The target is an Arm DNA-binding domain-containing protein from an unclassified Algoriphagus.

Target sequence: MSSATELPLKMYRTKYVLKNPSKKTGIGKIAIEIYFSRDGKRERMYLPTGEEIPEKFWLNGVISKSYPQKGSLFRRLEEKLFELKQKLYQWEKELGFLTVDLIKTKLAE

Starting binder: NPELDADEEMTFLEAARAVGIFEAYELLAAYKEARRTGDWSRFFQVLAANGFRPEDPRETKVFLQFFPDLAEAFRRRRAELRAAQ

Backbone model:
């Protein structure tokens, strides 16, 4: 299926995901998931944000309104994602394409 | 249609991120314009560019949980896609 008025398809998608909530406290770590879907092949990687939230406030990627620090948490996550997007844009320009391995190499530098 | 407040805009951005929309702010702007004008064509252009499939209930579920007014827009879009087949 396609649309006659399509904008260019993005090579990758990003999400916030909650990782490994503690059985004791319910607190999980928020990561950025990057996944690429190209030529039928899928690759994924996860980047830590340094942010945490109790699982009960994580409603399938939406932060509950009852979480007192919702606004500040979301802003900090968006700042980290913005920084990542700037790097991805710059690396894609420099290298001509992106893969999980290329991103890992660049982040290790 | 009342304008979205800051909390609703934030929730929209979160829902967009939850389904993997990379250009979440562009989608928000398109959503706001579509609410004002009744023309959803740009909204669906941005969604399609991000690989979003309006016929997939798993992807539409998060949006409809928080923005039930999108149900009509998704229904019309699905009908348009069927008619074009």
């Amino acid at each position: 299926m396609s649309s006659a008025t399509e904008l260019p398809l993005k090579m990758y998608r990003t999400k916030y995901v909650l990782k490994n909530p503690s059985k004791k406290t319910g607190i999980g770590k928020i990561a950025i998931e990057i996944y690429f879907s190209r030529d039928g092949k899928r690759e994924r990687m996860y980047l830590p944000t340094g942010e945490e939230i109790p699982e009960k406030f994580w409603l399938n990627g939406v932060i509950s309104k009852s979480y007192p620090q919702k606004g500040s948490l979301f802003r900090r996550l968006e700042e980290k994602l913005f920084e990542l997007k700037q790097k991805l844009y710059q690396w894609e320009k420099e290298l001509g394409f992106l893969t999980v391995d290329l991103i890992k190499t660049k982040l290790a530098e | 249609n009342p304008e979205l407040d800051a909390d609703e805009e934030m929730t929209f951005l979160e829902a967009a991120r939850a389904v993997g929309i990379f250009e979440a702010y562009e989608l928000l702007a398109a959503y706001k314009e579509a609410r004002r004008t009744g023309d959803w064509s740009r909204f669906f252009q941005v969604l399609a560019a991000n690989g979003f499939r309006p016929e997939d209930p798993r992807e539409t579920k998060v949006f409809l949980q928080f923005f039930p007014d999108l149900a009509e827009a998704f229904r019309r879009r699905r009908a348009e896609l069927r008619a074009a087949q």

All structures and changes in binding described here were computed rather than measured.

The first variant made the swap E23F, and predicted affinity for the target improved. The binder's E23, in a loop, had formed a salt bridge with target K10. Phenylalanine gave up the charge but kept touching K10 and reached target L7 and P8, suggesting that nonpolar contact suited this loop. The swap was kept.

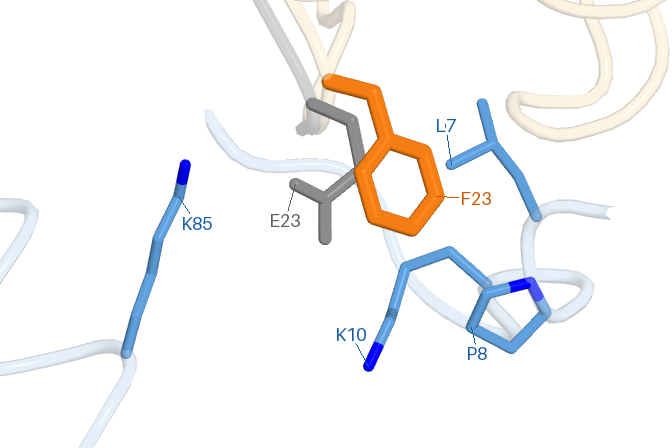
E23F, with the old side chain in gray, the new one in orange and target L7, P8, K10 and K85 in blue. In every panel, a dashed line is a polar contact in that particular model; the description keeps to bonds found in a majority of the models.

Carrying M10F, Q45R and A49S, the binder was predicted to bind far more weakly than the best design so far. Its M10, in helix 1, had rested against target K70, G71 and F74, and phenylalanine missed G71. In helix 3, R45 found no lasting partner, while S49 traded target L7 and K10 for A4 and T5. The whole binder shifted, and no single swap could be blamed.

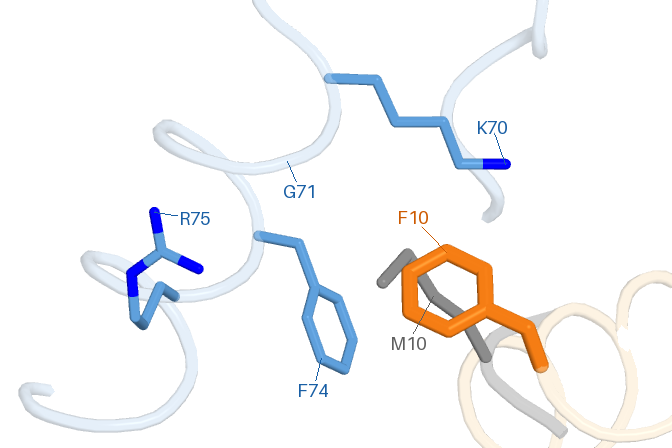
M10F beside target K70, G71, F74 and R75.

With A18D, V19I and E59T, modelled binding deteriorated sharply. The binder's D18 placed a charge against target G61, where alanine had sat, and I19 made no stable contact. In helix 4, T59 lost the salt bridge from E59 to target R13. Either change in charge could have been costly.

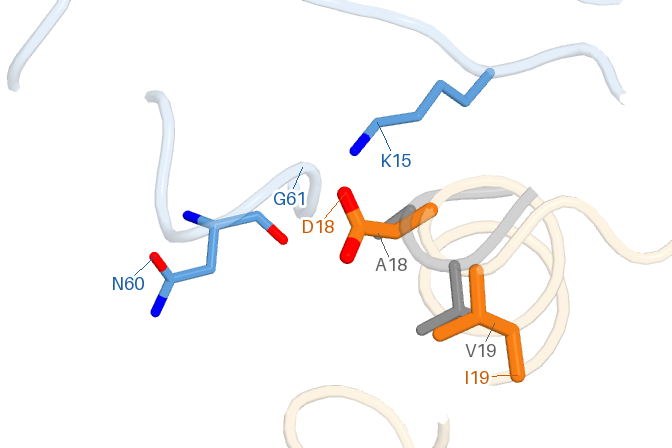
A18D and V19I near target K15, N60 and G61.

When R42D and F66L went into the binder, predicted affinity fell steeply. Its R42 had donated a hydrogen bond to the backbone of target T5, which aspartate could not do. Its F66, in helix 4, had leaned on target V62, and leucine lost that contact. The binder also settled into a different position.

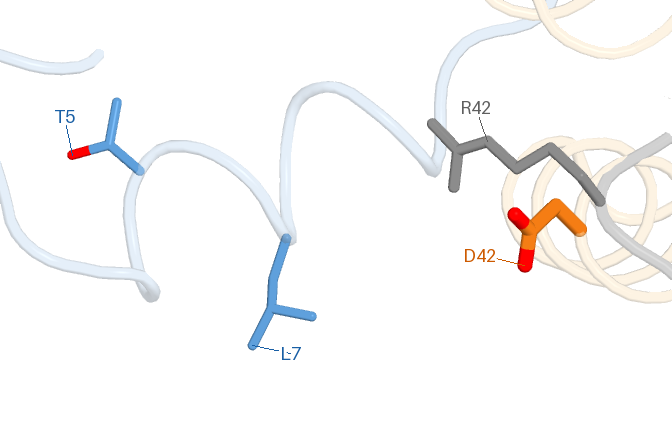
R42D near target T5 and L7.

In the E14Q, Y25R and F66I variant, predicted recognition of the target was much poorer. The binder's Q14 still touched target V62, I63 and F74 and hydrogen-bonded to the I63 backbone, but lost the salt bridge to K70. In helix 2, R25 replaced a hydrogen bond to target E78 with a salt bridge, while binder I66 lost hold of target V62. The new charge pair apparently did not offset the losses.

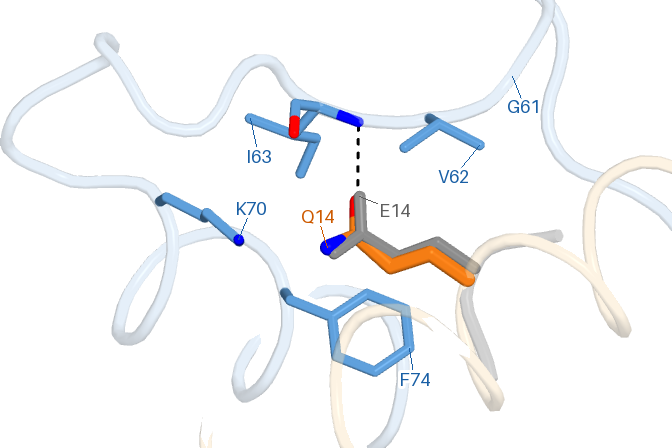
E14Q among target G61, V62, I63, K70 and F74.

Next came M10A, L13A and E59K, and predicted affinity worsened greatly. No reliable bound structure emerged, so the new contacts were unknown. The binder's M10 and L13 had both covered target F74, and E59 had paired with target R13. Trimming that cover and reversing that charge were both plausible causes.

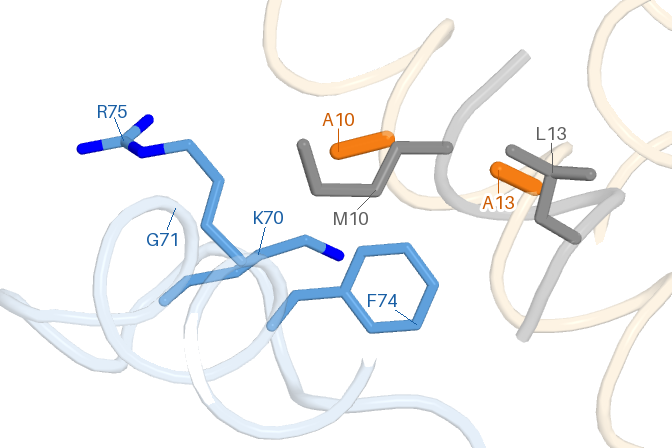
M10A and L13A with target K70, G71, F74 and R75.

Carrying F66Y, the binder was essentially unchanged in predicted binding. Tyrosine lay against target V62 as phenylalanine had, so the ring seemed to do the work and the hydroxyl to add little. The best design so far retained F66.

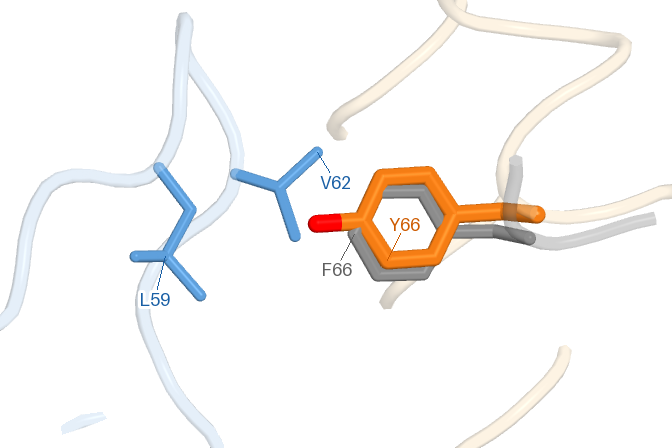
F66Y beside target L59 and V62.

With A6E, E14M and G20E, modelled binding improved over the best design so far. The binder's E6 had no lasting contact. Its M14 lost glutamate's hydrogen bond and salt bridge but lay against target V62, I63, K70 and F74, a largely nonpolar patch suited to methionine. Binder D7 and T11 now supplied polar partners for target K70.

In the loop after helix 1, glycine had only grazed the target. The new E20 lay along target R13 and K15 and formed a salt bridge with R13, despite the nearby negative charge of target E33. Binder F23, meanwhile, slipped away from target P8 and K10. All three swaps were carried forward, with their individual shares unresolved.

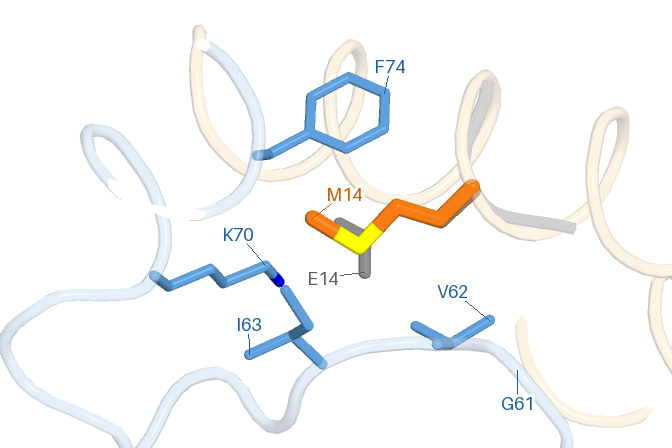
E14M among target G61, V62, I63, K70 and F74.

When F22W and Q65H were introduced, predicted affinity fell. The binder's W22 touched target Y12 and K85 as F22 had, and added a hydrogen bond from its backbone to K85. Binder H65 lost the hydrogen bond that Q65 had made to target N60. That loss may have mattered, although the larger ring at 22 could also have contributed.

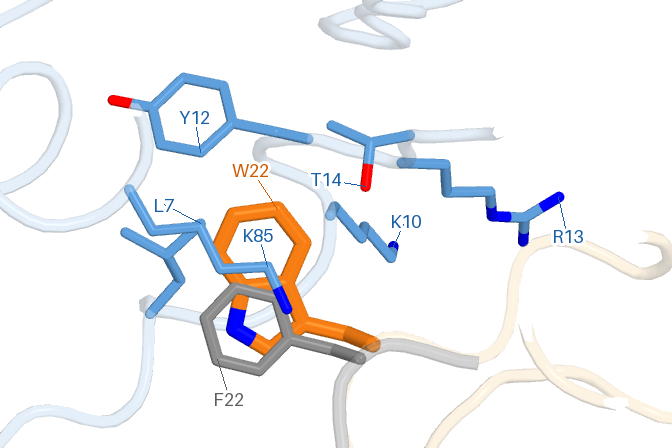
F22W with target L7, K10, Y12, R13, T14 and K85.

In the M14Q, E20G and F23D variant, predicted recognition was poorer. The binder's Q14 restored the hydrogen bond to the target's I63 backbone but no longer touched K70, and G20 gave up the salt bridge to target R13. New salt bridges, from binder D23 to target K10 and binder E59 to target R13, did not appear to compensate. This supported M14 and E20 as a pair without separating them.

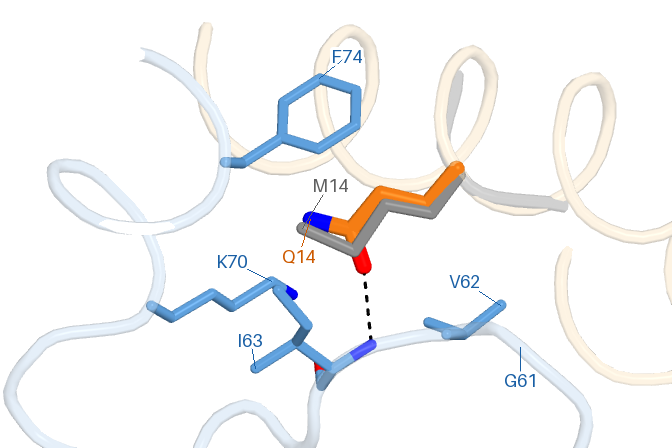
M14Q among target G61, V62, I63, K70 and F74.

The next swap was F66D, and predicted affinity worsened. The binder's F66 had by now been covering target L59 as well as V62. Aspartate left both for a salt bridge with target K65, and binder M10 and T11 lost their contacts with target K70. A charge pair seemed a poor substitute for a ring on this nonpolar patch.

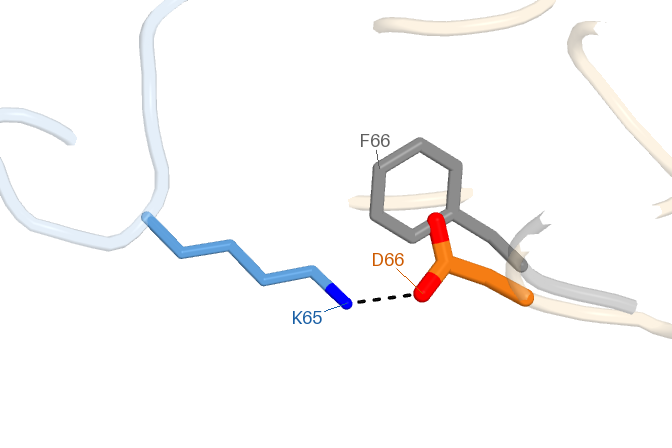
F66D near target K65, with the old binder laid onto the new pose.

Carrying L13V and V46I, the binder was predicted to bind better than the best design so far. Its V13 still touched target F74, and position 46, in helix 3, had no stable target contact before or after. The gains came elsewhere, as binder T11 reached target V62 and binder M14 reached target Y16 and W58. The shorter valine may have let helix 1 settle more snugly, or I46 may have acted through the binder's fold. Both swaps were kept.

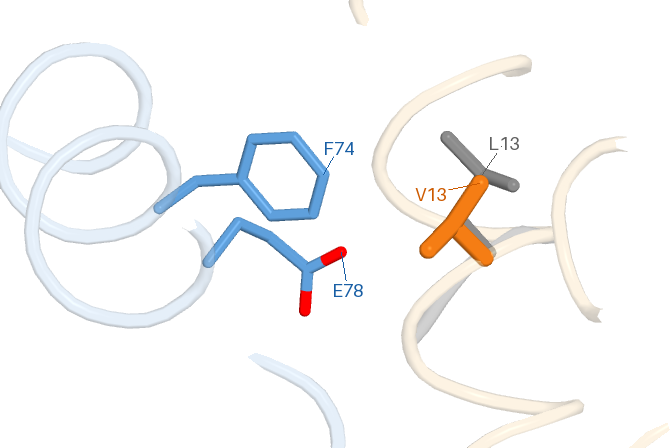
L13V beside target F74 and E78.

With M10F alone, modelled binding deteriorated sharply. Phenylalanine touched target G71 and F74 but exchanged K70 for R75, and binder T11 lost target V62. Because G71 has no side chain, the binder meets the backbone of the target helix there, and flexible methionine probably fitted that surface better than a rigid ring.

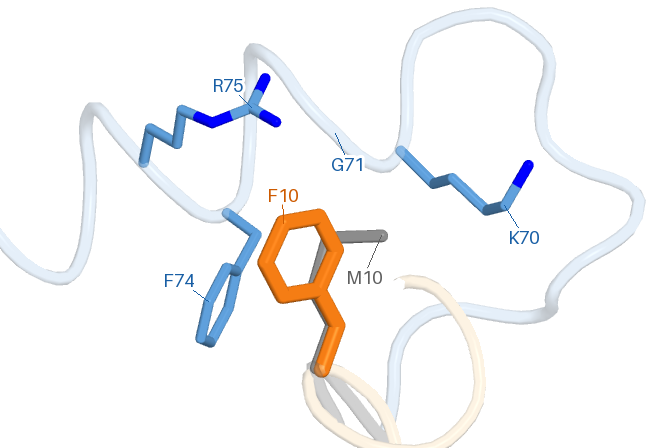
M10F against target K70, G71, F74 and R75.

When A49R, Q65A and F66V went in, predicted affinity fell. The binder's A49 had only brushed target P8 and K10, and arginine found no lasting partner. Binder A65 lost the hydrogen bond to target N60, and V66 no longer reached target L59 or V62. Those losses along helix 4 were the likeliest explanation, despite a new salt bridge between binder E6 and target R75.

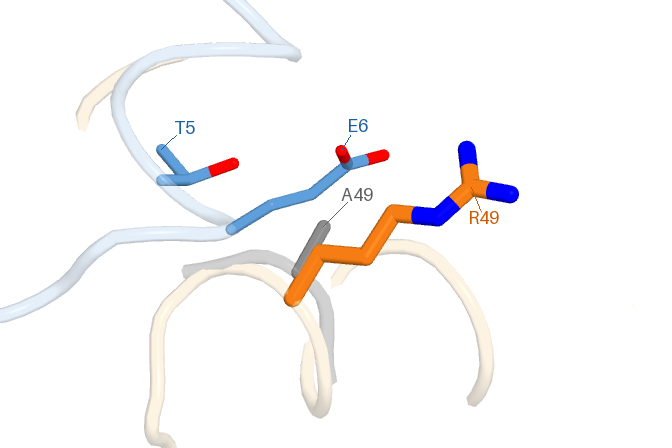
A49R near target T5 and E6.

In the M10Y and V13F variant, predicted recognition was far poorer, and the complex could not be modelled reliably. Both original binder residues had rested on target F74. Placing large rings about a helical turn apart may have crowded that surface.

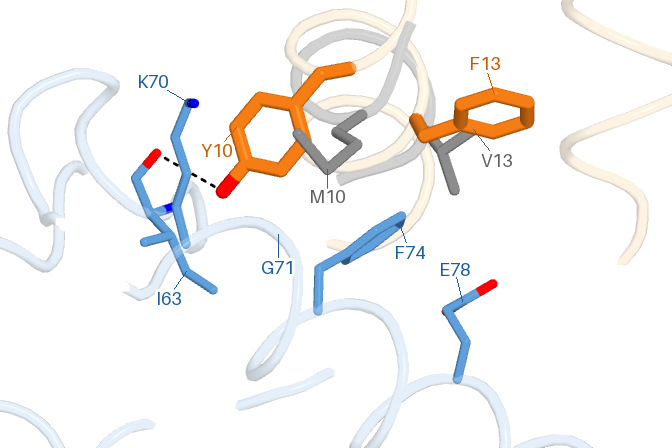
M10Y and V13F with target I63, K70, G71, F74 and E78.

Then came F66G, and predicted affinity worsened greatly. Without a side chain, the position lost target L59 and V62. Neighbouring binder Q65 also lost target N60, and binder M10 lost target K70. Glycine may have loosened helix 4 as well, and unlike aspartate it offered no salt bridge in return.

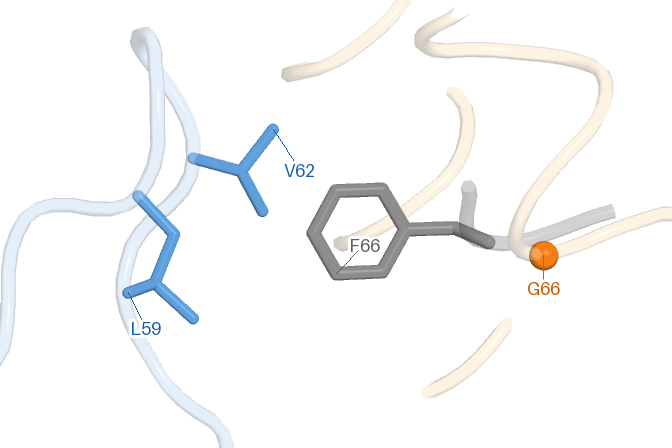
F66G beside target L59 and V62.

Carrying V13K and F23Y, the binder was severely impaired in predicted binding. Its K13 still touched target F74 but brought a charge to a nonpolar contact, while binder T11 lost target V62 and binder M14 lost target Y16. Position 23 only skimmed the target with either ring, making lysine the likelier cause, though it was not tested alone.

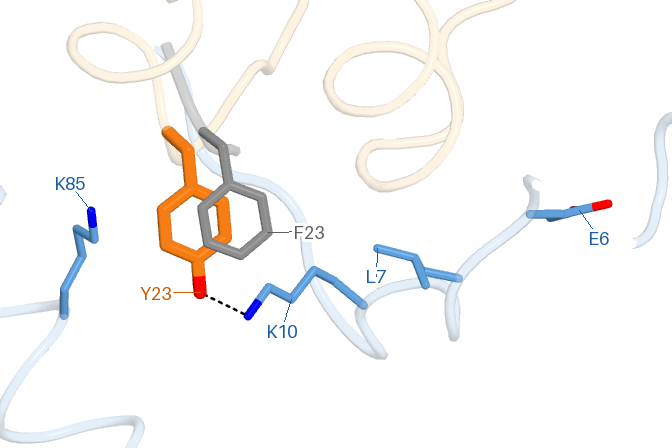
F23Y near target E6, L7, K10 and K85.

The best design overall carried A6E, L13V, E14M, G20E, E23F and V46I. It was predicted to bind far better than the starting binder, with a confidently modelled interface.

Final binder: NPELDEDEEMTFVMAARAVEIFFAYELLAAYKEARRTGDWSRFFQILAANGFRPEDPRETKVFLQFFPDLAEAFRRRRAELRAAQ

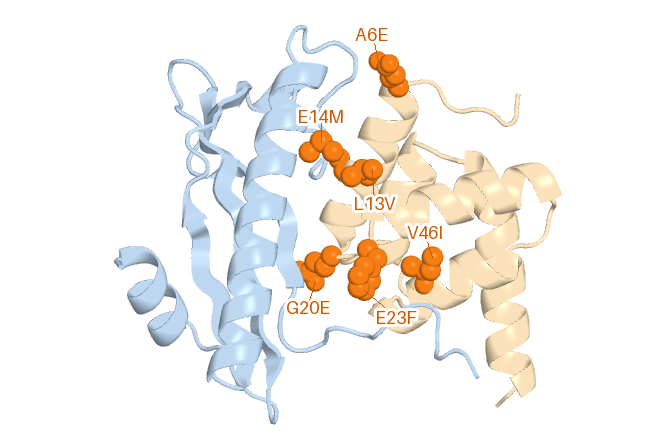
The whole final complex, with the target pale blue, the binder pale orange and the side chains that differ from the start as orange spheres.

For this target, the predictions favored a nonpolar face on binder helix 1 centered on target F74. That meant flexible methionine at 10, a compact aliphatic residue at 13, and methionine at 14 spanning target Y16, W58, V62, I63 and F74. They also favored an aromatic ring at binder position 66 over target L59 and V62, with tyrosine about as good as phenylalanine where it was tried.

Around this core, the favored design paired binder D7 and T11 with target K70, binder R17 and Y25 with target E78, binder E20 with target R13, and binder Q65 with target N60. Binder F22 lay against target L9, Y12 and K85. Most of these were never varied alone, so their individual importance was less certain. Binder F23 helped when introduced but ended with little contact.

The predictions argued most clearly against phenylalanine at binder position 10 and against removing the ring at 66. Combined swaps also cautioned against alanine or tyrosine at 10, alanine, lysine or a ring at 13, and losing glutamine at 65. A new salt bridge was no guarantee of better predicted binding, especially when it came at the cost of nonpolar contact.